The target is a polyketide cyclase/dehydrase from Bacillaceae, possibly a single domain of it, with this sequence: MKFCFELLVNTSPEKVWKLYADVNRWYQWDSKLKKITLEGNFSIGSTGTIEVESQPLVPYEIVNVQENKSFCTKTTIPSFGEIYFNHEITKVYEKCTIKHTVELKDGKANEHSINLLKNLFSDVPKAVLSIKELVEN

The starting binder is a nanobody, numbered sequentially along its chain: QVQLVESGGGLVQPGGSLRLSCAASGFRLLFYDMYWVRQAPGKGPEWLSHMDALTGDTKYTDSVKGRFTISRDNAKNTLYLQMNSLKPDDTAVYYCVAVPIFNPDVKYWGQGTQVTVSS

This is the structural model for those sequences.
């Protein structure tokens, strides 16, 4: 199961990518972010931790990187499943769309896991809107 | 910061009942597996009950099964332990413990509340 939010943005994919590919820039568009770390480069297999207001510290791994197009991180819930945070930039002639997706894979769908995923997604639309505002000004 | 505060302990006669509360602040219970643990004088900790964050399933050790009930109220961000048919052997300090679903090696403990069962 998944939740996603998508906006058309009047910018180039490269401008959006600069906000993704440096995790220290995530503070500029994620207002709830308290702390983020990344061990090594922004590349497949690199790991780190993220801390968001009112949430536990979350370990993550980068599982996909396509420059100017997409990246995905994965967080494991041991003995339950995996949560994927996908970020896509799709070129639309002179503009692009930005799509952020939170997906639970291999985990059982029930009222509790649905509520978990809704909570993880709750700030995603605001973050996408903040990226739009940053790159269009 | 994760903070857990137990309350509702006290002196009770054998056969009596108590309801313990564990008020959580700085986090949402929905991200944590929750436990009740007790420690009697001169004994090691006994892990009594568990509530799974993502299934809602509950488990109990044999010594309390059928007498104790773990529950939570997500709106109040509070965990409960209803204790019925109390025995002198139930005398202990009772703790709630929170374990993050993303990193189960980490455990957060409350300060504990004393329960004393005696005539």
């Amino acid at each position: 199961m998944k939740f996603c939010f998508e906006l058309l943005v009047n910018t180039s994919p490269e401008k959006v990518w600069k906000l993704y590919a440096d995790v220290n820039r995530w503070y500029q568009w994620d207002s709830k972010l308290k702390k983020i770390t990344l061990e090594g480069n922004f590349s497949i297999g690199s790991t780190g931790t993220i801390e968001v207001e009112s949430q536990p510290l979350v370990p993550y791994e980068i599982v996909n990187v396509q420059e100017n197009k997409s990246f995905c991180t994965k967080t494991t819930i041991p003995s339950f499943g995996e949560i994927y945070f996908n970020h896509e930039i799709t070129k639309v002639y002179e503009k692009c769309t930005i799509k952020h997706t939170v997906e639970l894979k291999d985990g059982k769908a029930n009222e509790h896991s649905i509520n978990l995923l809704k909570n993880l997604f709750s700030d995603v639309p605001k973050a996408v809107l903040s990226i739009k505002e940053l790159v269009e000004n | 910061q994760v903070q857990l505060v137990e309350s509702g302990g006290g002196l009770v006669q054998p056969g009596g009942s108590l309801r313990l509360s564990c008020a959580a602040s700085g986090f949402r219970l929905l991200f944590y597996d929750m436990y009740w643990v007790r420690q009697a004088p001169g004994k090691g900790p006994e892990w009594l009950s568990h509530m799974d964050a993502l299934t809602g399933d509950t488990k109990y050790t044999d010594s309390v099964k059928g007498r104790f009930t773990i529950s939570r109220d997500n709106a109040k961000n509070t965990l409960y332990l209803q204790m019925n048919s109390l025995k002198p052997d139930d005398t202990a300090v009772y703790y709630c413990v929170a374990v993050p679903i993303f990193n189960p090696d980490v455990k957060y403990w409350g300060q504990g509340t004393q329960v004393t069962v005696s005539s």

Every structure and every effect on binding described here is computed, and none has been measured.

The first design carries L54R in CDR2, and from what the model says, it likely diminishes binding severely. The binder's Leu54 sits against the target's Ile77, Phe80 and Leu116, while its backbone hydrogen-bonds to Asn110. With arginine there, the model cannot place the binder with any confidence. That patch is hydrophobic, and presumably has little to offer a long, charged side chain.

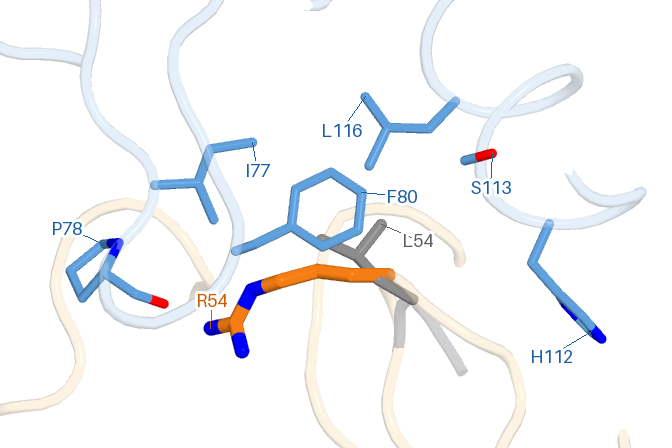
L54R beside the target's Ile77, Phe80 and Leu116, with the old side chain in gray, the new one in orange and target residues in blue. In every panel, a dashed line is a polar contact in that particular model; the text goes by what most predictions agree on, which may be fewer bonds.

D52P, also in CDR2, is predicted to be an affinity-enhancing change, and it becomes the running best. Neither aspartate nor proline makes a lasting contact with the target, so the contacts don't explain the gain. Proline restricts the backbone and may help hold the loop that presents Leu54, but that is conjecture.

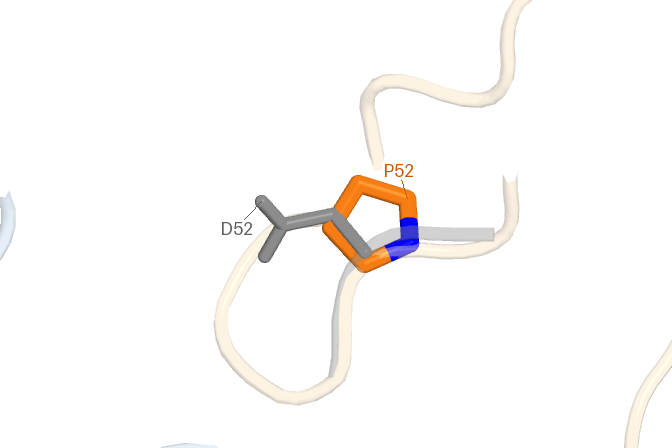
D52P, with no target residue near enough to be drawn.

For the variant combining F31M, Y32F and F102D, we'd expect binding to be much weaker than the running best's. The binder's Phe31 spans the target's Gln55, Pro56, Leu116, Asn119 and Leu120, and Tyr32 also leans on Pro56. In CDR3, Phe102 lies against the target's Pro56, Val58, Thr75, Ile77 and Ile83. The variant has no reliable placement. A carboxylate on that largely nonpolar surface is an obvious suspect, though these mutations can't be judged separately.

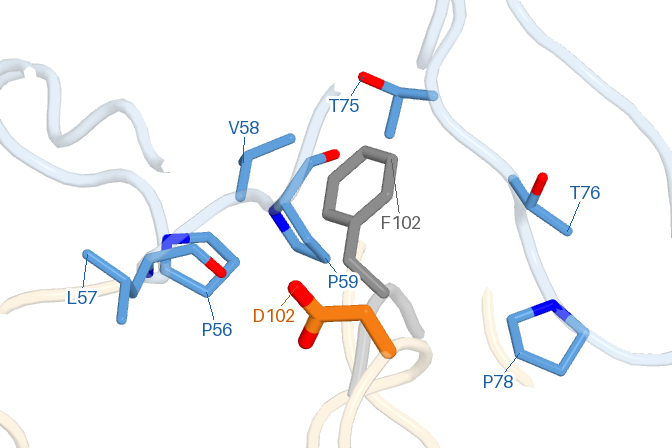
F102D, laid onto the earlier design's pose, near the target's Pro56, Val58 and Thr75.

I101N in CDR3 yields a binder predicted to grip the target far less firmly than the running best. The binder's Ile101 bridges the target's Ile77, on a strand, and Leu116, on a helix, and with asparagine no convincing complex emerges. The two side chains are similar in size, so the likely trouble is a polar amide between aliphatic partners that can't satisfy its hydrogen bonds.

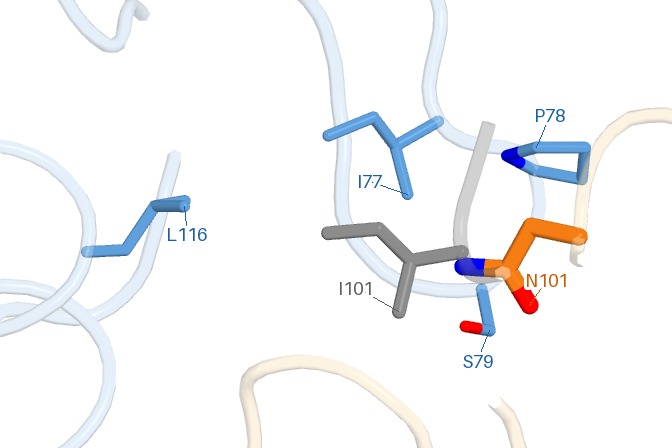
I101N near the target's Ile77, Pro78 and Leu116.

Next come R28K in CDR1 and N103T and V106L in CDR3, which the model says likely enhance binding together. Lys28 keeps the backbone-to-backbone hydrogen bond that Arg28 makes with the target's Ser54, and adds packing against that serine and a hydrogen bond to Asn119. Thr103 reaches the target's Pro59, where Asn103 has no stable contact. Position 106 stays off the target, and the binder's Pro100 gives up its contact with Pro56. The new interactions could account for the gain, but no mutation can take sole credit. All three are carried forward.

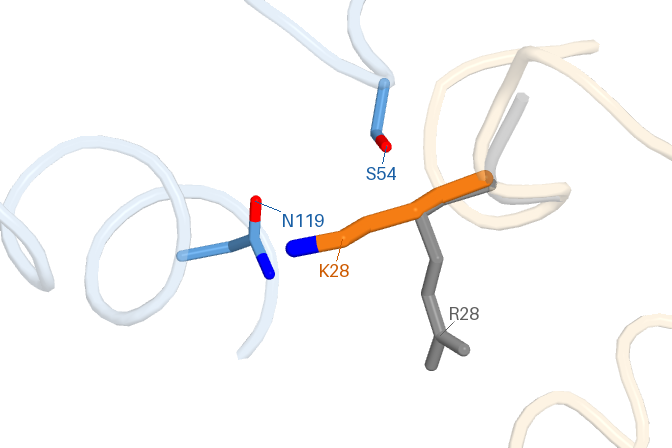
R28K with the target's Ser54 and Asn119.

With L30Q in CDR1, the model gives us an affinity-reducing change. The binder's Leu30 rests on Leu116 and Asn119 of the target helix. Glutamine replaces that packing with a hydrogen bond to Asn119, while the binder's Lys28 loses its own bond to the same residue. It looks as though one polar interaction merely displaces another, and nonpolar contact is lost in the exchange.

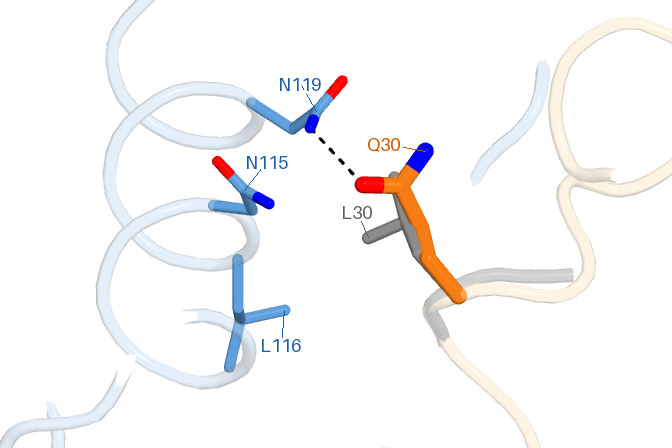
L30Q alongside the target's Asn115, Leu116 and Asn119.

For L30P, at the same position, we'd expect much weaker binding than the running best's. Proline only grazes the target's Asn115, Leu116 and Asn119. Elsewhere, the binder's Leu54 picks up the target's Ser113 and framework Arg72 hydrogen-bonds to His112, without making up the difference. Proline probably lacks leucine's reach, and its ring may also distort CDR1.

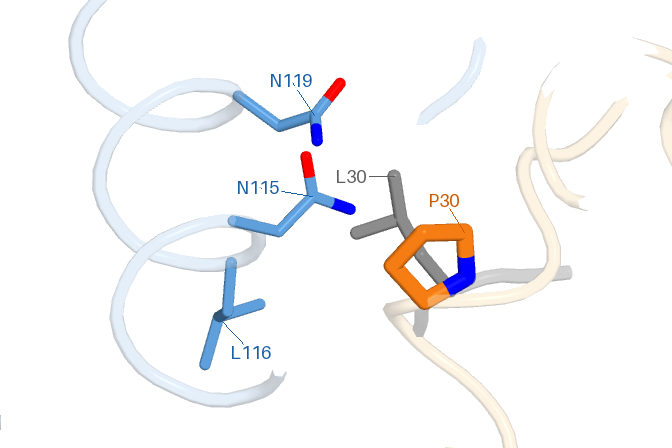
L30P facing the target's Asn115, Leu116 and Asn119.

L54T gives a binder that is modelled to hold the target less firmly than the running best. Threonine keeps the backbone bond to the target's Asn110 and the contact with Phe80, but lets go of Ile77 and Leu116. A new backbone hydrogen bond from the binder's Gly56 to the target's His112 doesn't compensate. Taken with the arginine result, this suggests that the site needs enough nonpolar bulk to span the whole patch.

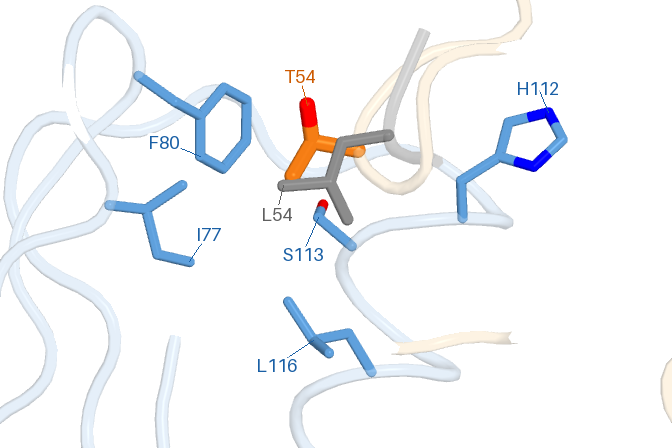
L54T near the target's Ile77, Phe80 and Leu116.

Combining F31S, L54Y and T55S likely diminishes binding sharply, according to the model. The binder shifts on the target, and Ser31 hydrogen-bonds to the target's Gln55 and the backbone of Ser54 in place of phenylalanine's broad packing. Tyr54 leaves Ile77, Phe80 and Asn110 to lie on Leu116 and Asn119, while the binder's position 55 makes only glancing contact before and after. Lys28 loses its hydrogen bonds and Leu30 comes off Leu116, although Ala53 gains a backbone bond to the target's His112 and Pro100 returns to Pro56. The new polar contacts seem a poor exchange for the hydrophobic ones, whichever mutation drives the movement.

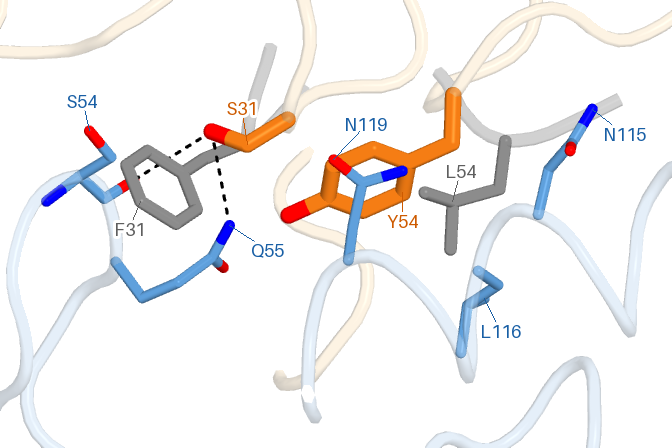
L54Y and F31S, with the old binder laid onto the new pose, near the target's Ser54, Gln55, Leu116 and Asn119.

The set L30M, F31Q and I101M is computed to be a strongly affinity-reducing change. All three original binder residues touch the target's Leu116, and once they are replaced the model finds no dependable binding mode. Methionine is hydrophobic but more flexible than leucine or isoleucine, and glutamine puts an amide where an aromatic ring was. Any of these could contribute.

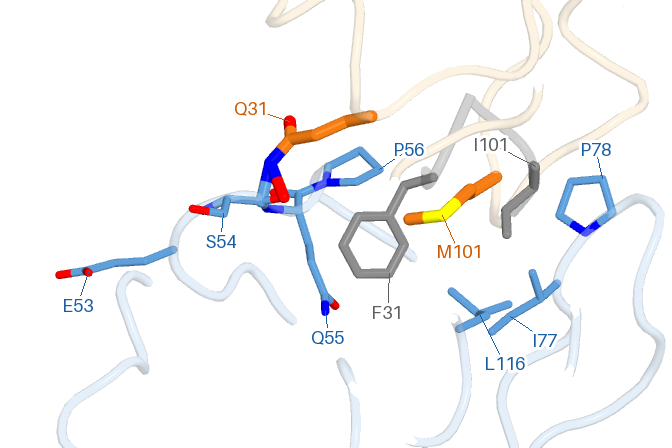
F31Q and I101M near the target's Gln55, Pro56, Ile77 and Leu116.

For the F27V variant in CDR1, we'd expect stronger binding than the running best's. The binder's Phe27 only brushes the target's Ser54, whereas valine settles against both Ser54 and Gln55. The compact, branched side chain may simply fit better beside this target loop. The binder's Phe102 loses its contact with Ile83, a loss the design apparently can afford. Val27 joins the running best.

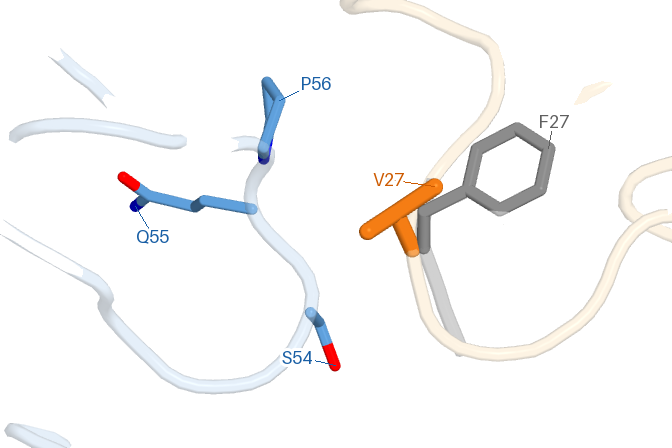
F27V beside the target's Ser54, Gln55 and Pro56.

F31V, the same substitution further along CDR1, leaves a binder whose predicted grip is far looser than the running best's. Phe31 reaches from the target's Gln55 and Pro56 across to Leu116 and Leu120, but valine hardly reaches even Leu116. Other contacts go too: the binder's Val27 comes off Gln55, Lys28 stops packing against Ser54, and Phe102 leaves Pro56. Since valine is still hydrophobic, size and shape probably matter here, with the ring filling the space between the target's loop and helix.

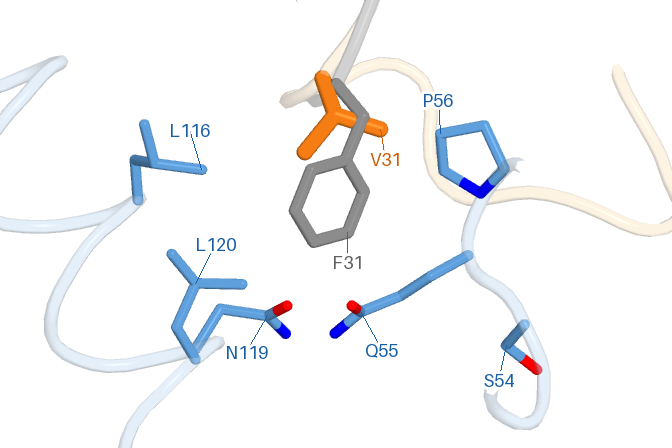
F31V with the target's Gln55, Pro56, Leu116 and Leu120.

The next design makes Y32R, G56P and P104Q, one in each CDR, and the prediction is that binding likely drops steeply. In the running best, Tyr32 lies on the target's Pro56, Gly56 skims the target's His112, and Pro104 meets the target's Pro78. The variant's position on the target is too uncertain to read contacts from. Polar replacements for two ring-to-ring contacts could be responsible, as could a proline forced into a glycine's backbone conformation.

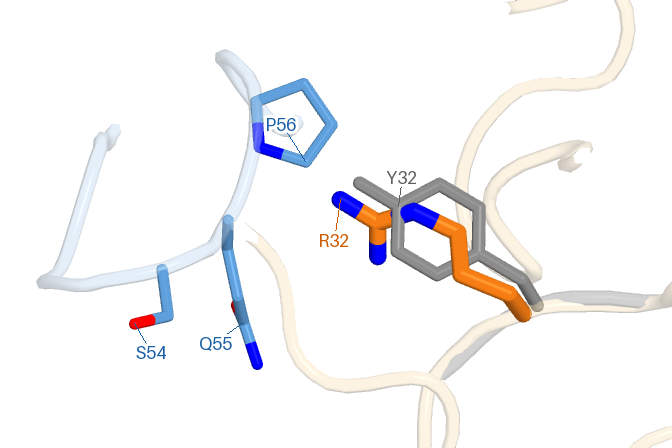
Y32R near the target's Ser54, Gln55 and Pro56.

In the modelled complex, L30I is a roughly affinity-neutral change, and the running best keeps its leucine. Isoleucine stays against the target's Asn119 but no longer packs against Leu116, so that particular contact appears dispensable. Set beside glutamine and proline, this suggests that the binder's position 30 mainly needs an aliphatic side chain of about leucine's size, with some freedom in its branching.

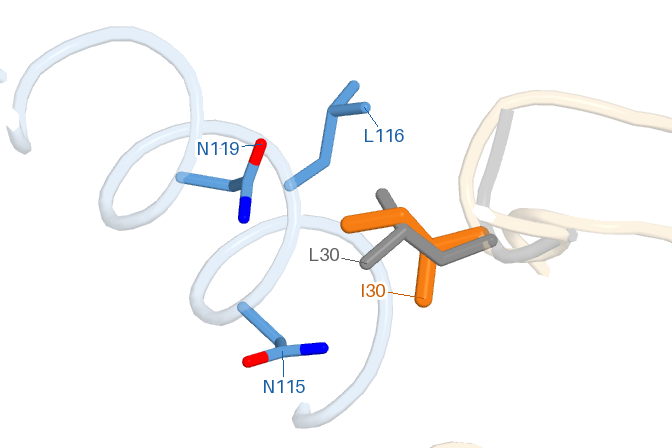
L30I alongside the target's Asn115, Leu116 and Asn119.

For K28L, L54E and T103L together, we'd expect binding to fall well below the running best's. Leu28 keeps its interactions with the target's Ser54 but can't hydrogen-bond to Asn119. Glu54 retains only Phe80, losing Ile77, Leu116 and the backbone bond to Asn110. Leu103 adds the target's Leu57 to its Pro59 contact, and the binder's Leu30 gains Asn115, while Val27 comes away from Ser54 and Gln55. A charge at the binder's position 54 fits the earlier failures there, though glutamate isn't tested alone.

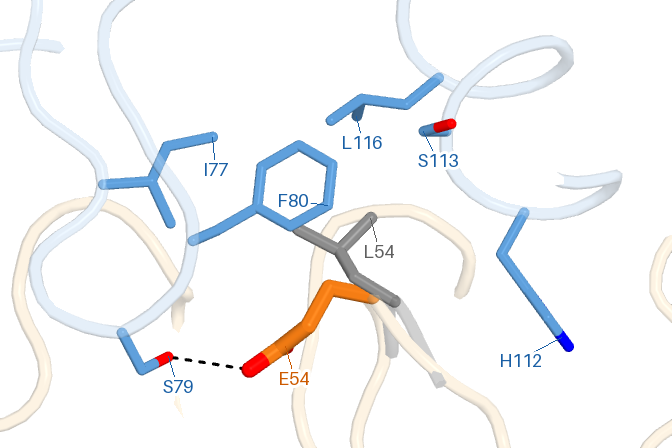
L54E near the target's Ile77, Phe80 and Leu116.

F102L in CDR3 produces a binder expected to grip much less firmly than the running best. Leucine still covers the target's Val58, Thr75 and Ile77, but misses Pro56. The binder's Pro100 takes up contact with that proline, and Val27 loses Gln55. The penalty is large for so conservative a substitution. Aromatic rings stack well against proline, and phenylalanine's broad, flat face is probably what leucine can't supply.

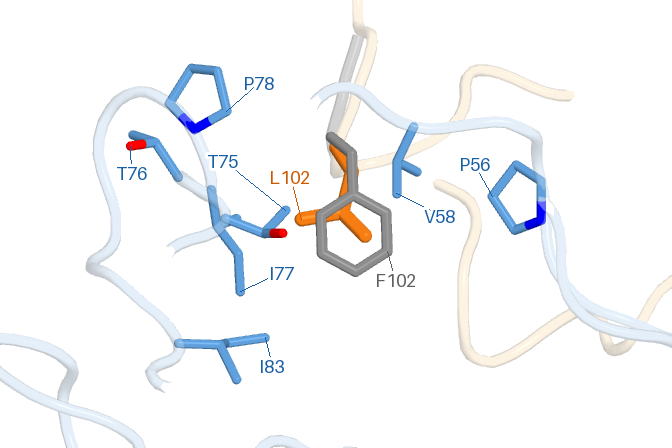
F102L with the target's Pro56, Val58, Thr75 and Ile77.

V27F and K28R restore two starting residues, with A53V added in CDR2, and from what the model says, the combination likely weakens binding a great deal. Phe27 again only brushes the target's Ser54. Arg28 packs against that serine, but both the backbone bond to it and the bond to Asn119 are gone. The binder's position 53 stays marginal to the target's His112, and Leu54 gains Ser113. The result agrees with the earlier advantage of valine at 27, though the shares of Arg28 and Val53 are unknown.

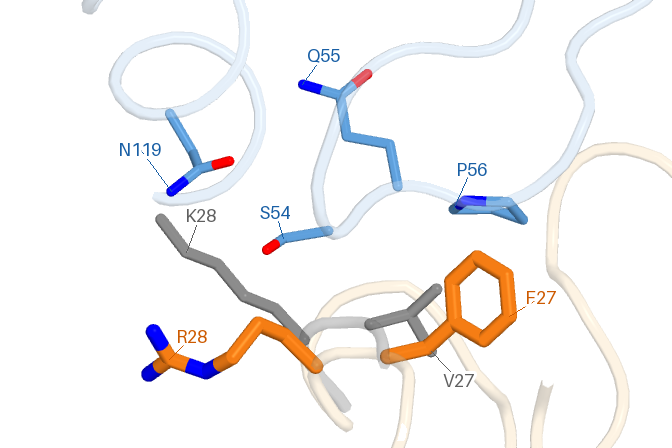
K28R and V27F near the target's Ser54, Gln55 and Asn119.

The best design overall carries F27V, R28K, D52P, N103T and V106L. It has a confidently modelled interface and is predicted to bind far better than the starting nanobody.

Its sequence is: QVQLVESGGGLVQPGGSLRLSCAASGVKLLFYDMYWVRQAPGKGPEWLSHMPALTGDTKYTDSVKGRFTISRDNAKNTLYLQMNSLKPDDTAVYYCVAVPIFTPDLKYWGQGTQVTVSS

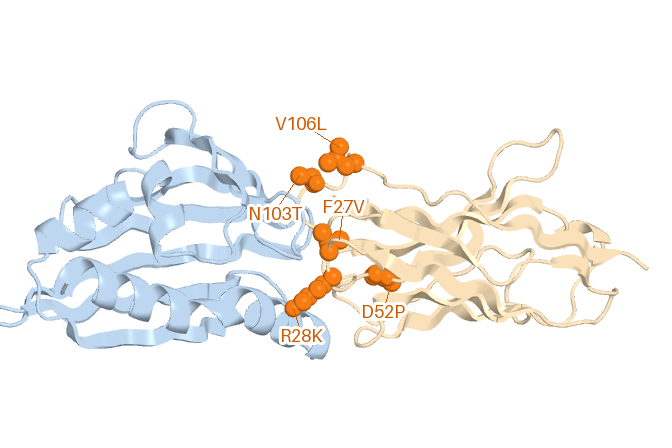
The final complex, with the target in pale blue, the binder in pale orange and the side chains that differ from the start as orange spheres.

For this target, the predictions favor a binder that covers the hydrophobic surface around Pro56, Ile77, Phe80 and Leu116 with well-fitted nonpolar side chains. Binder positions 31, 54, 101 and 102 carry that interface. Phenylalanine is favored at 31, between the target's loop and helix, and at 102, across Pro56, Val58, Thr75 and Ile77. Leucine at 54 and isoleucine at 101 each bridge Ile77 and Leu116, and position 30 takes either leucine or isoleucine against the helix.

The predicted gains come from around that core. Valine at binder position 27 suits the target's Ser54 and Gln55, and proline at 52 helps without touching the target. Lys28, bonding to Ser54 and Asn119, and Thr103, resting on Pro59, are favored as part of a set with Leu106. Tyr32 and Pro104 sit against target prolines and are reasonable to keep, though neither is tested alone.

What the predictions argue against is charged or polar side chains in the core, smaller replacements for either phenylalanine, and glutamine or proline at position 30. Wherever a design here trades hydrophobic packing for a new hydrogen bond, its predicted binding is weaker.